Ranking minibinder variants against a helix-turn-helix protein

The target is a helix-turn-helix domain-containing protein from Bacilli.

Target sequence: MHHFSNEKELIDFLEKELVSVTEAAEILELTTRRVNRLEKDGKLRAVKEKPKLFLRSAVERKKKELEELRKKYRPYD

Starting binder: NSLGRMADYKQRRIAARPGLSVEQREQIEEDFRRIRAEVDRLQAQGVSPFEIFAYIAGRVDEIYERLRRQ

Here is the predicted structure of the unmutated complex.
């Protein structure tokens, strides 16, 4: 039986799938201020407020978008 | 419990940062005492594990932001 910990499995899942503003900033290689600006501008969507949490997949997708924009439209930054 | 273990892990990661003053370490200890007490209270009230997870994550972010500004 794999009833090792239903709570443990849930928490492990949440830590894997959700990221805080600080973690998103690390992934995107931006400041937390810049991440908050992306969210404020509607360019990155939080799935929870207070505290702000993002889907890791959405943050990773944004990372790829920013990298592609830099390759295509230098010096778009 | 798993939420308590999460809080313990987060505390250890923050406390391992180089360059923390004695006062900063004491504040982190106090922060996590309050976090664990609140987690216990929320669990006793039947608050969902998701909301308690979110609470811990938010408090940890606040601590990191405080340390960054110091």
């Amino acid at each position: 039986m794999h009833h090792f910990s239903n709570e443990k499995e849930l928490i492990d899942f949440l830590e894997k799938e959700l990221v805080s503003v600080t973690e998103a900033a690390e992934i995107l290689e931006l400041t937390t201020r810049r991440v908050n600006r992306l969210e404020k501008d509607g360019k990155l969507r939080a799935v929870k407020e207070k505290p702000k949490l993002f889907l890791r997949s959405a943050v990773e997708r944004k990372k790829k978008e920013l990298e592609e924009l830099r390759k295509k439209y230098r010096p778009y930054d | 419990n798993s939420l308590g273990r999460m809080a313990d892990y987060k505390q250890r990661r923050i406390a391992a940062r180089p360059g923390l003053s004695v006062e900063q370490r004491e504040q982190i200890e106090e922060d996590f005492r309050r976090i664990r007490a609140e987690v216990d209270r929320l669990q006793a009230q039947g608050v969902s594990p998701f909301e308690i997870f979110a609470y811990i994550a938010g408090r940890v972010d606040e601590i990191y932001e405080r340390l960054r500004r110091q």

All structures and binding outcomes here are computed predictions, not measurements.

1. How does the starting binder respond to Q43S, F50M and R68K? Prediction: The modelled interaction gets weaker, so the start remains the running best. On binder helix 3, F50 rests against target L14, L18 and K48, whereas Q43 and R68 only graze the target. The candidate cannot be placed reliably. Flexible methionine may cover this patch less well than an aromatic ring, though the three mutations are not separated.

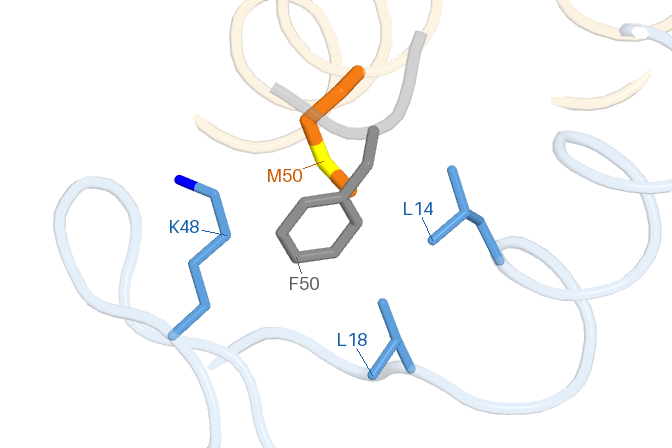
F50M is shown beside target L14, L18 and K48, with the old side chain gray, the new one orange and target residues blue. Each close-up shows one of several predicted models, with close polar atoms joined by dashes; the discussion ignores those that don't recur across predictions.

2. What follows from F53A, A54E and Y64I, all on binder helix 3? Prediction: Predicted affinity is lower. Binder F53 lies against target I11, L14, E15 and L18, A54 meets target K48 and P51, and Y64 has no steady partner. No dependable binding arrangement emerges. Alanine probably leaves a largely hydrophobic patch uncovered, and glutamate may crowd position 54.

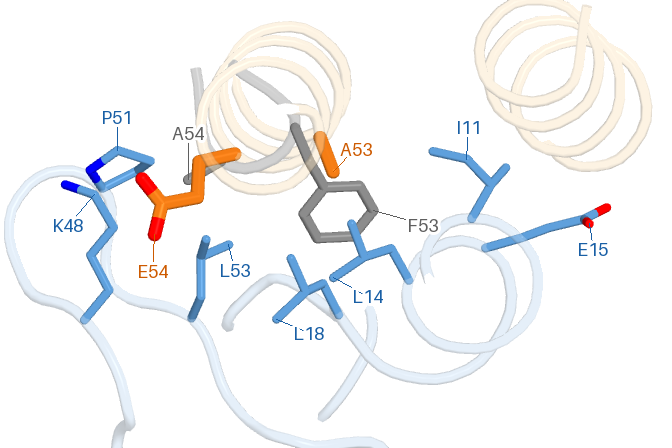
A54E and F53A appear with target I11, L14, E15, L18, K48 and P51.

3. What if F53A is paired with F50P? Prediction: This candidate is a far poorer predicted binder, and its position on the target is uncertain. The mutations remove both binder rings that cover target L14 and L18, which plausibly strips away the hydrophobic center of the interface. Proline may also distort the beginning of helix 3.

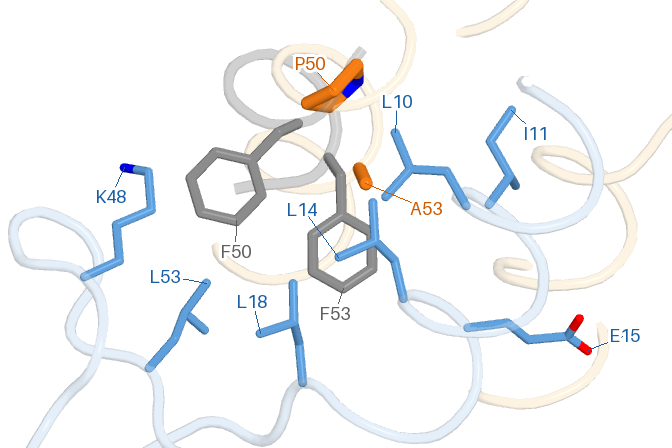
F53A and F50P are drawn against target I11, L14, E15, L18 and K48.

4. How do Q43Y on binder helix 2 and Y64M on helix 3 fare? Prediction: Predicted affinity is much higher, and both mutations enter the running best. Binder M64 reaches target T22, where Y64 had no lasting contact, while Y43 only brushes target E7, as glutamine did. Packing against E7 also passes from binder S2 to P49. Shedding the bulky ring at 64 may help, but neither mutation can be credited alone.

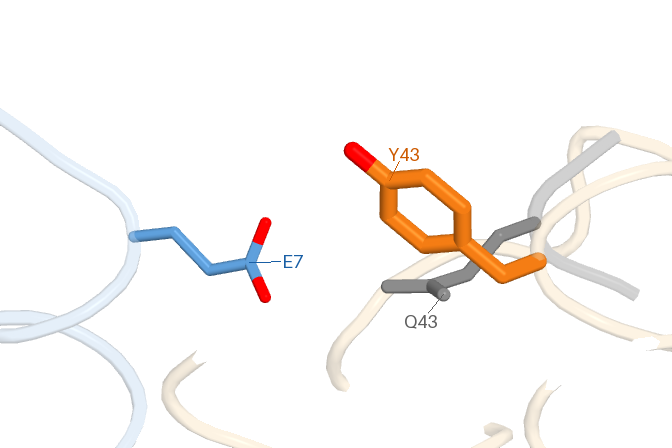
Q43Y is shown near target E7.

5. What is the effect of S2N on binder helix 1 together with A54V? Prediction: The candidate is far less likely to bind, by the model. In the running best, S2 touches target K8 and I11, and A54 sits against target K48 and P51. The new contacts cannot be assigned with confidence. Polar asparagine may suit I11 poorly, and branched valine may be too wide for alanine's place.

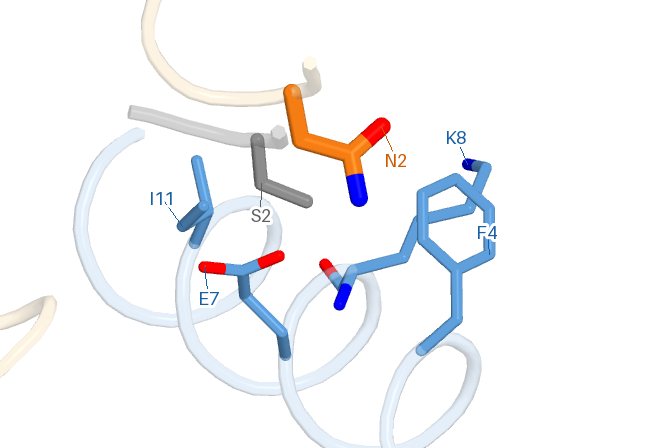
S2N appears among target F4, E7, K8 and I11.

6. Where do S2M, M6N and K10W, all on binder helix 1, leave the design? Prediction: The modelled interaction gets stronger, making this the running best. M2 keeps serine's contacts with target K8 and I11, N6 hydrogen bonds to target E15 where methionine only leaned on it, and W10 trades a salt bridge with target E23 for packing against T22 and E23. Elsewhere, binder R13 gains a salt bridge to target E26, and F50 gains contact with target L18. Three polar links disappear: binder E51 to target K48, D61 to the target V21 backbone, and E65 to target T32. More nonpolar surface and a polar partner for E15 may together outweigh those losses.

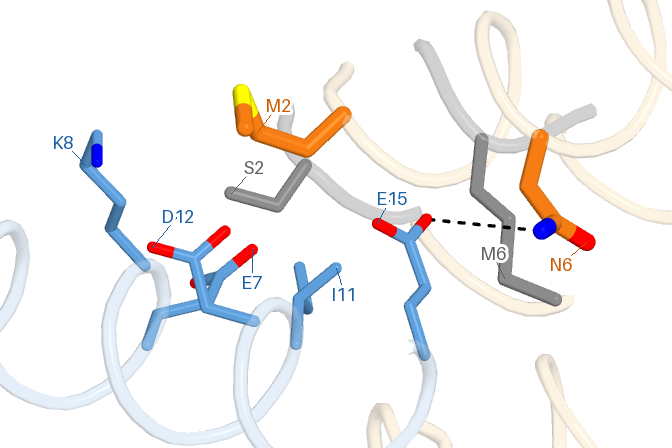
S2M and M6N are shown with target E7, K8, I11, D12 and E15.

7. How does a candidate with F53A, A57G and M64I compare? Prediction: Its predicted affinity is far lower, and the model finds no trustworthy placement. Binder F53 had covered target L14, E15, L18 and L53, A57 had skimmed target S20, P51 and L53, and M64 had met target T22. Losing the ring is again a likely cost, and glycine may loosen helix 3.

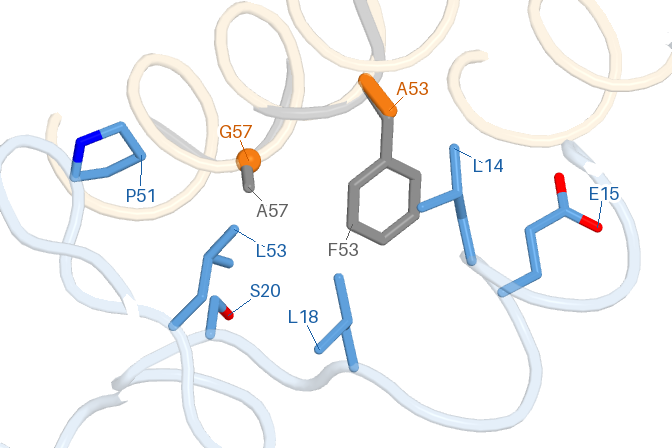
F53A and A57G are overlaid on the earlier design's pose beside target L14, E15, L18, S20, P51 and L53.

8. What do A54L, D61E and R68Y do along binder helix 3? Prediction: The modelled interaction gets much weaker. Beforehand, A54 contacts target P51, D61 hydrogen bonds to target S20 and T22, including the T22 backbone, and R68 lies against the like-charged target R33. The candidate has no reliable pose. Leucine may crowd P51, and glutamate, despite keeping the charge, may be too long for aspartate's hydrogen bonds.

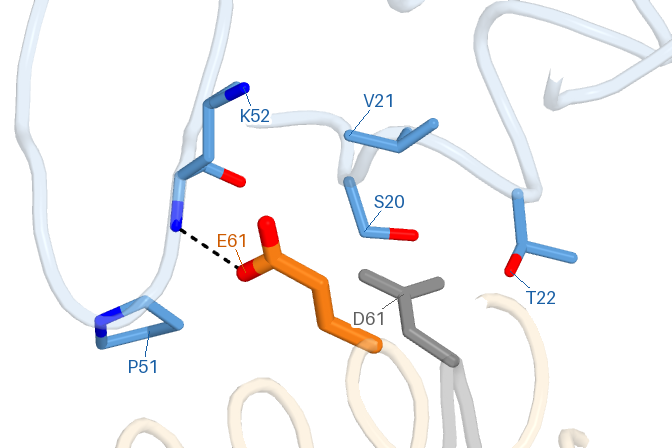
D61E is drawn with target S20, V21, T22, P51 and K52.

9. What comes of combining R13Y, F53V and R68W? Prediction: Binding is much less likely, by the model, and the complex is poorly defined. Tyrosine cannot reproduce the salt bridge from R13 on binder helix 1 to target E26, and valine is probably too short to span the target leucines as F53 does. Any benefit from removing the positive charge beside target R33 fails to compensate.

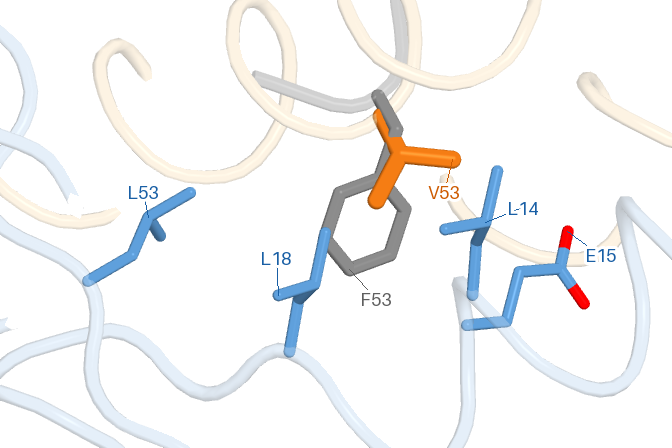
F53V appears beside target L14, E15, L18 and L53.

10. How does the running best take M2L, G58L and R68D? Prediction: The result is a much poorer predicted binder. Binder L2 still meets target K8 and I11, L58 on helix 3 presses on target P51 where glycine hardly reached, and D68 exchanges arginine's contact with target R33 for a hydrogen bond to target T32. Binder F50 does lose target L18, but the contacts do not readily explain so large a drop.

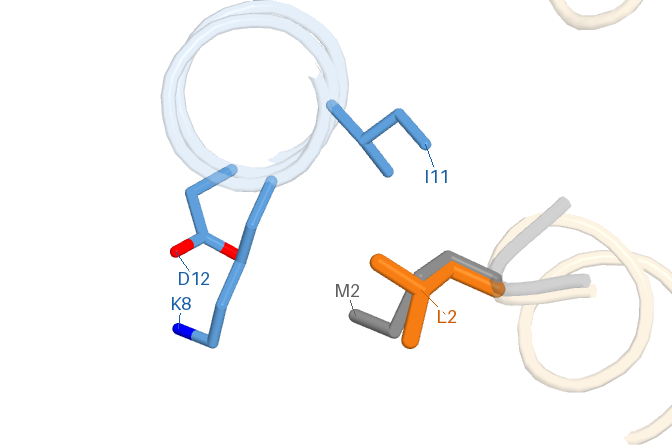
M2L is shown next to target K8, I11 and D12.

11. What happens with N6L, W10I and Y43A? Prediction: Predicted affinity falls sharply, with no dependable pose. Leucine cannot make binder N6's hydrogen bond to target E15, and isoleucine offers target T22 and E23 less surface than W10. Since binder Y43 only grazes target E7, the helix 1 mutations seem the likelier causes.

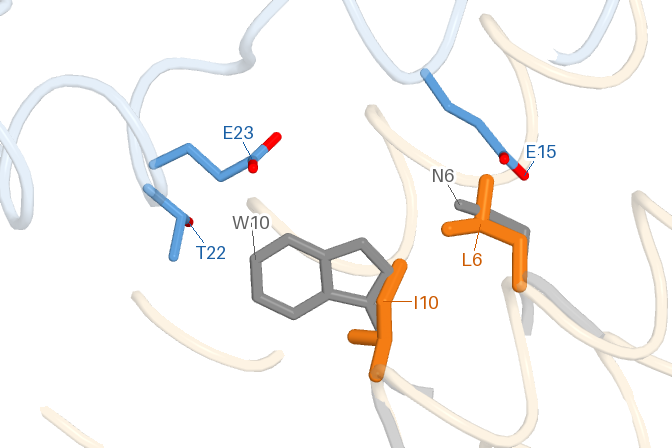
W10I and N6L are superimposed on the earlier design's pose with target E15, T22 and E23.

12. How does the pair M2A and D61E perform? Prediction: By the model, it is far less likely to bind, and its placement is unresolved. Alanine removes most of the binder side chain lying on target K8 and I11. Glutamate again may push the carboxylate out of register with target S20 and T22. Either mutation could be responsible.

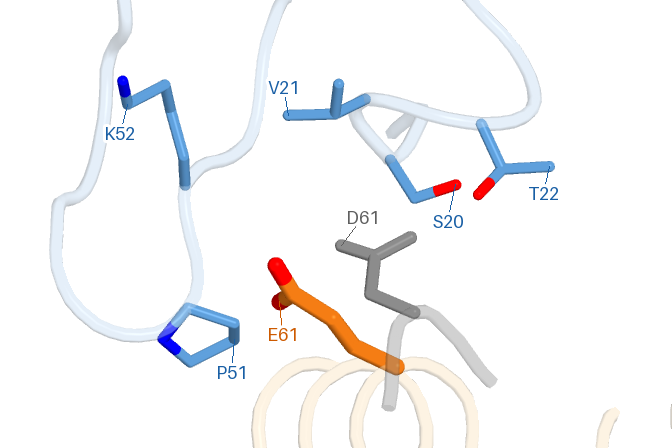
D61E appears near target S20, V21, T22, P51 and K52.

13. What results from R13N, D61S and R68Q? Prediction: The modelled interaction is far weaker, and the binder sits differently on the target. N13 and Q68 have no steady partners, whereas the arginines met target E26 and R33. Binder S61 lacks the hydrogen bonds to target S20 and T22 and lightly touches target L10, L14 and K48 instead. This suggests that the lost polar contacts help orient the binder.

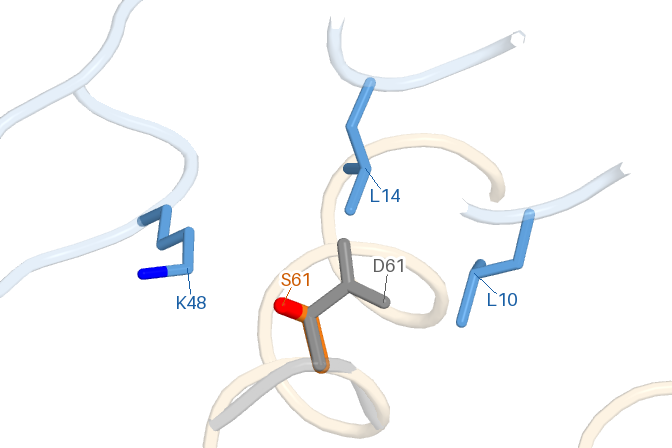
D61S is shown with target L10, L14 and K48, with the old binder laid onto the new pose.

14. Where does a candidate carrying F53L and D61V rank? Prediction: It has much lower predicted affinity than the running best and cannot be positioned confidently. Leucine keeps binder position 53 hydrophobic but lacks the broad ring that covers target L14, E15, L18 and L53. Valine's side chain cannot hydrogen bond to target S20 or T22, so both sites probably suffer.

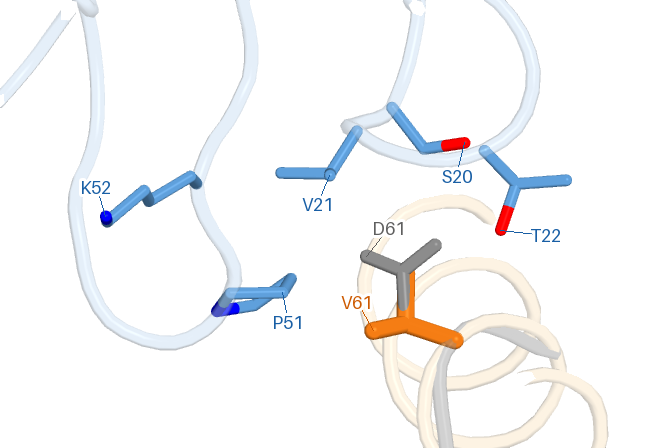
D61V is laid onto the earlier design's pose beside target S20, V21 and T22.

15. What about R13N with D61I? Prediction: This is a far poorer predicted binder, with no settled arrangement. Asparagine lacks the charge that pairs binder R13 with target E26, and isoleucine would face the hydroxyls of target S20 and T22 with hydrocarbon. The aromatic residues, though untouched, apparently cannot hold the interface alone.

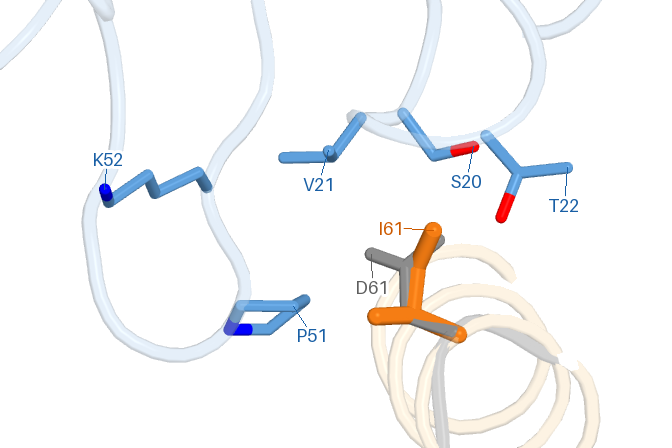
D61I is overlaid on the earlier design's pose near target S20, V21 and T22.

16. How do A54Y and D61W affect binding? Prediction: The modelled interaction weakens greatly, and the new contacts are uncertain. Large rings replace binder A54 against target P51 and binder D61 against target S20 and T22. They may hold helix 3 away from the target while also sacrificing aspartate's hydrogen bonds.

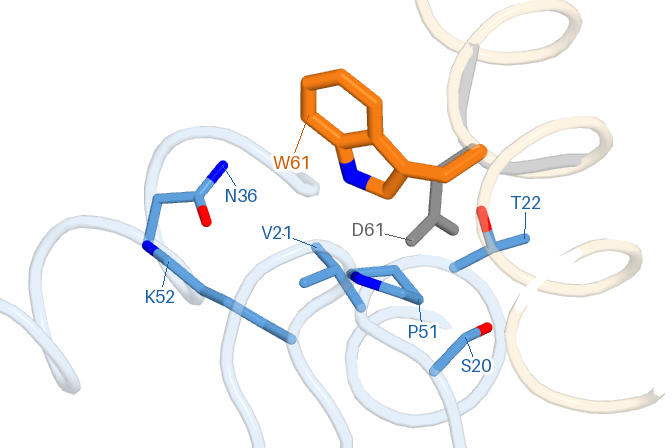
D61W is superimposed on the earlier design's pose among target S20, V21, T22, N36, P51 and K52.

17. What do Y43H and M64A bring? Prediction: Predicted affinity is higher, and the candidate becomes the running best. Binder H43 brushes target E7 much as tyrosine did, while A64 only just reaches target T22, against which methionine had rested. These contacts do not explain the gain, but they suggest that a long side chain at 64 is dispensable.

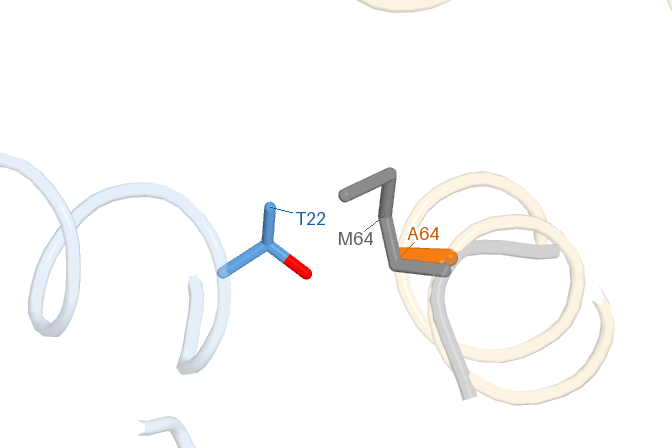
M64A is shown beside target T22.

Candidate 17 is the best overall and a far better predicted binder than the start, from which it differs by S2M, M6N, K10W, Q43H and Y64A. Its interface is modelled with confidence.

Final binder: NMLGRNADYWQRRIAARPGLSVEQREQIEEDFRRIRAEVDRLHAQGVSPFEIFAYIAGRVDEIAERLRRQ

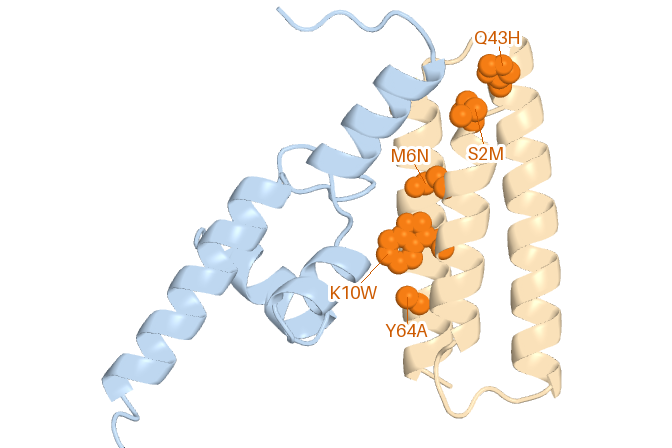
The whole final complex shows the target in pale blue, the binder in pale orange and side chains that differ from the start as orange spheres.

Against this target, the predictions favor an interface carried by binder helices 1 and 3. On helix 3, they favor aromatic F50 and F53 over target L14 and L18, P49 against target L10, and a small A54 beside target P51. Target T22 takes packing from binder V60 and hydrogen bonds from the short carboxylate of D61. On helix 1, they favor nonpolar M2 and L3 at target I11, polar N6 by target E15, and a broad W10 across target T22 and E23. Arginines complement the acidic surface, with binder R5 pairing with target D12 and E15, and R13 with target E26.

The predictions disfavor giving up the rings at binder positions 50 and 53, enlarging A54, removing the charge at 13, or replacing D61, even with glutamate. Positions 43 and 64 appear to need little direct contact. Because every candidate combines mutations, these preferences for single positions remain inferences.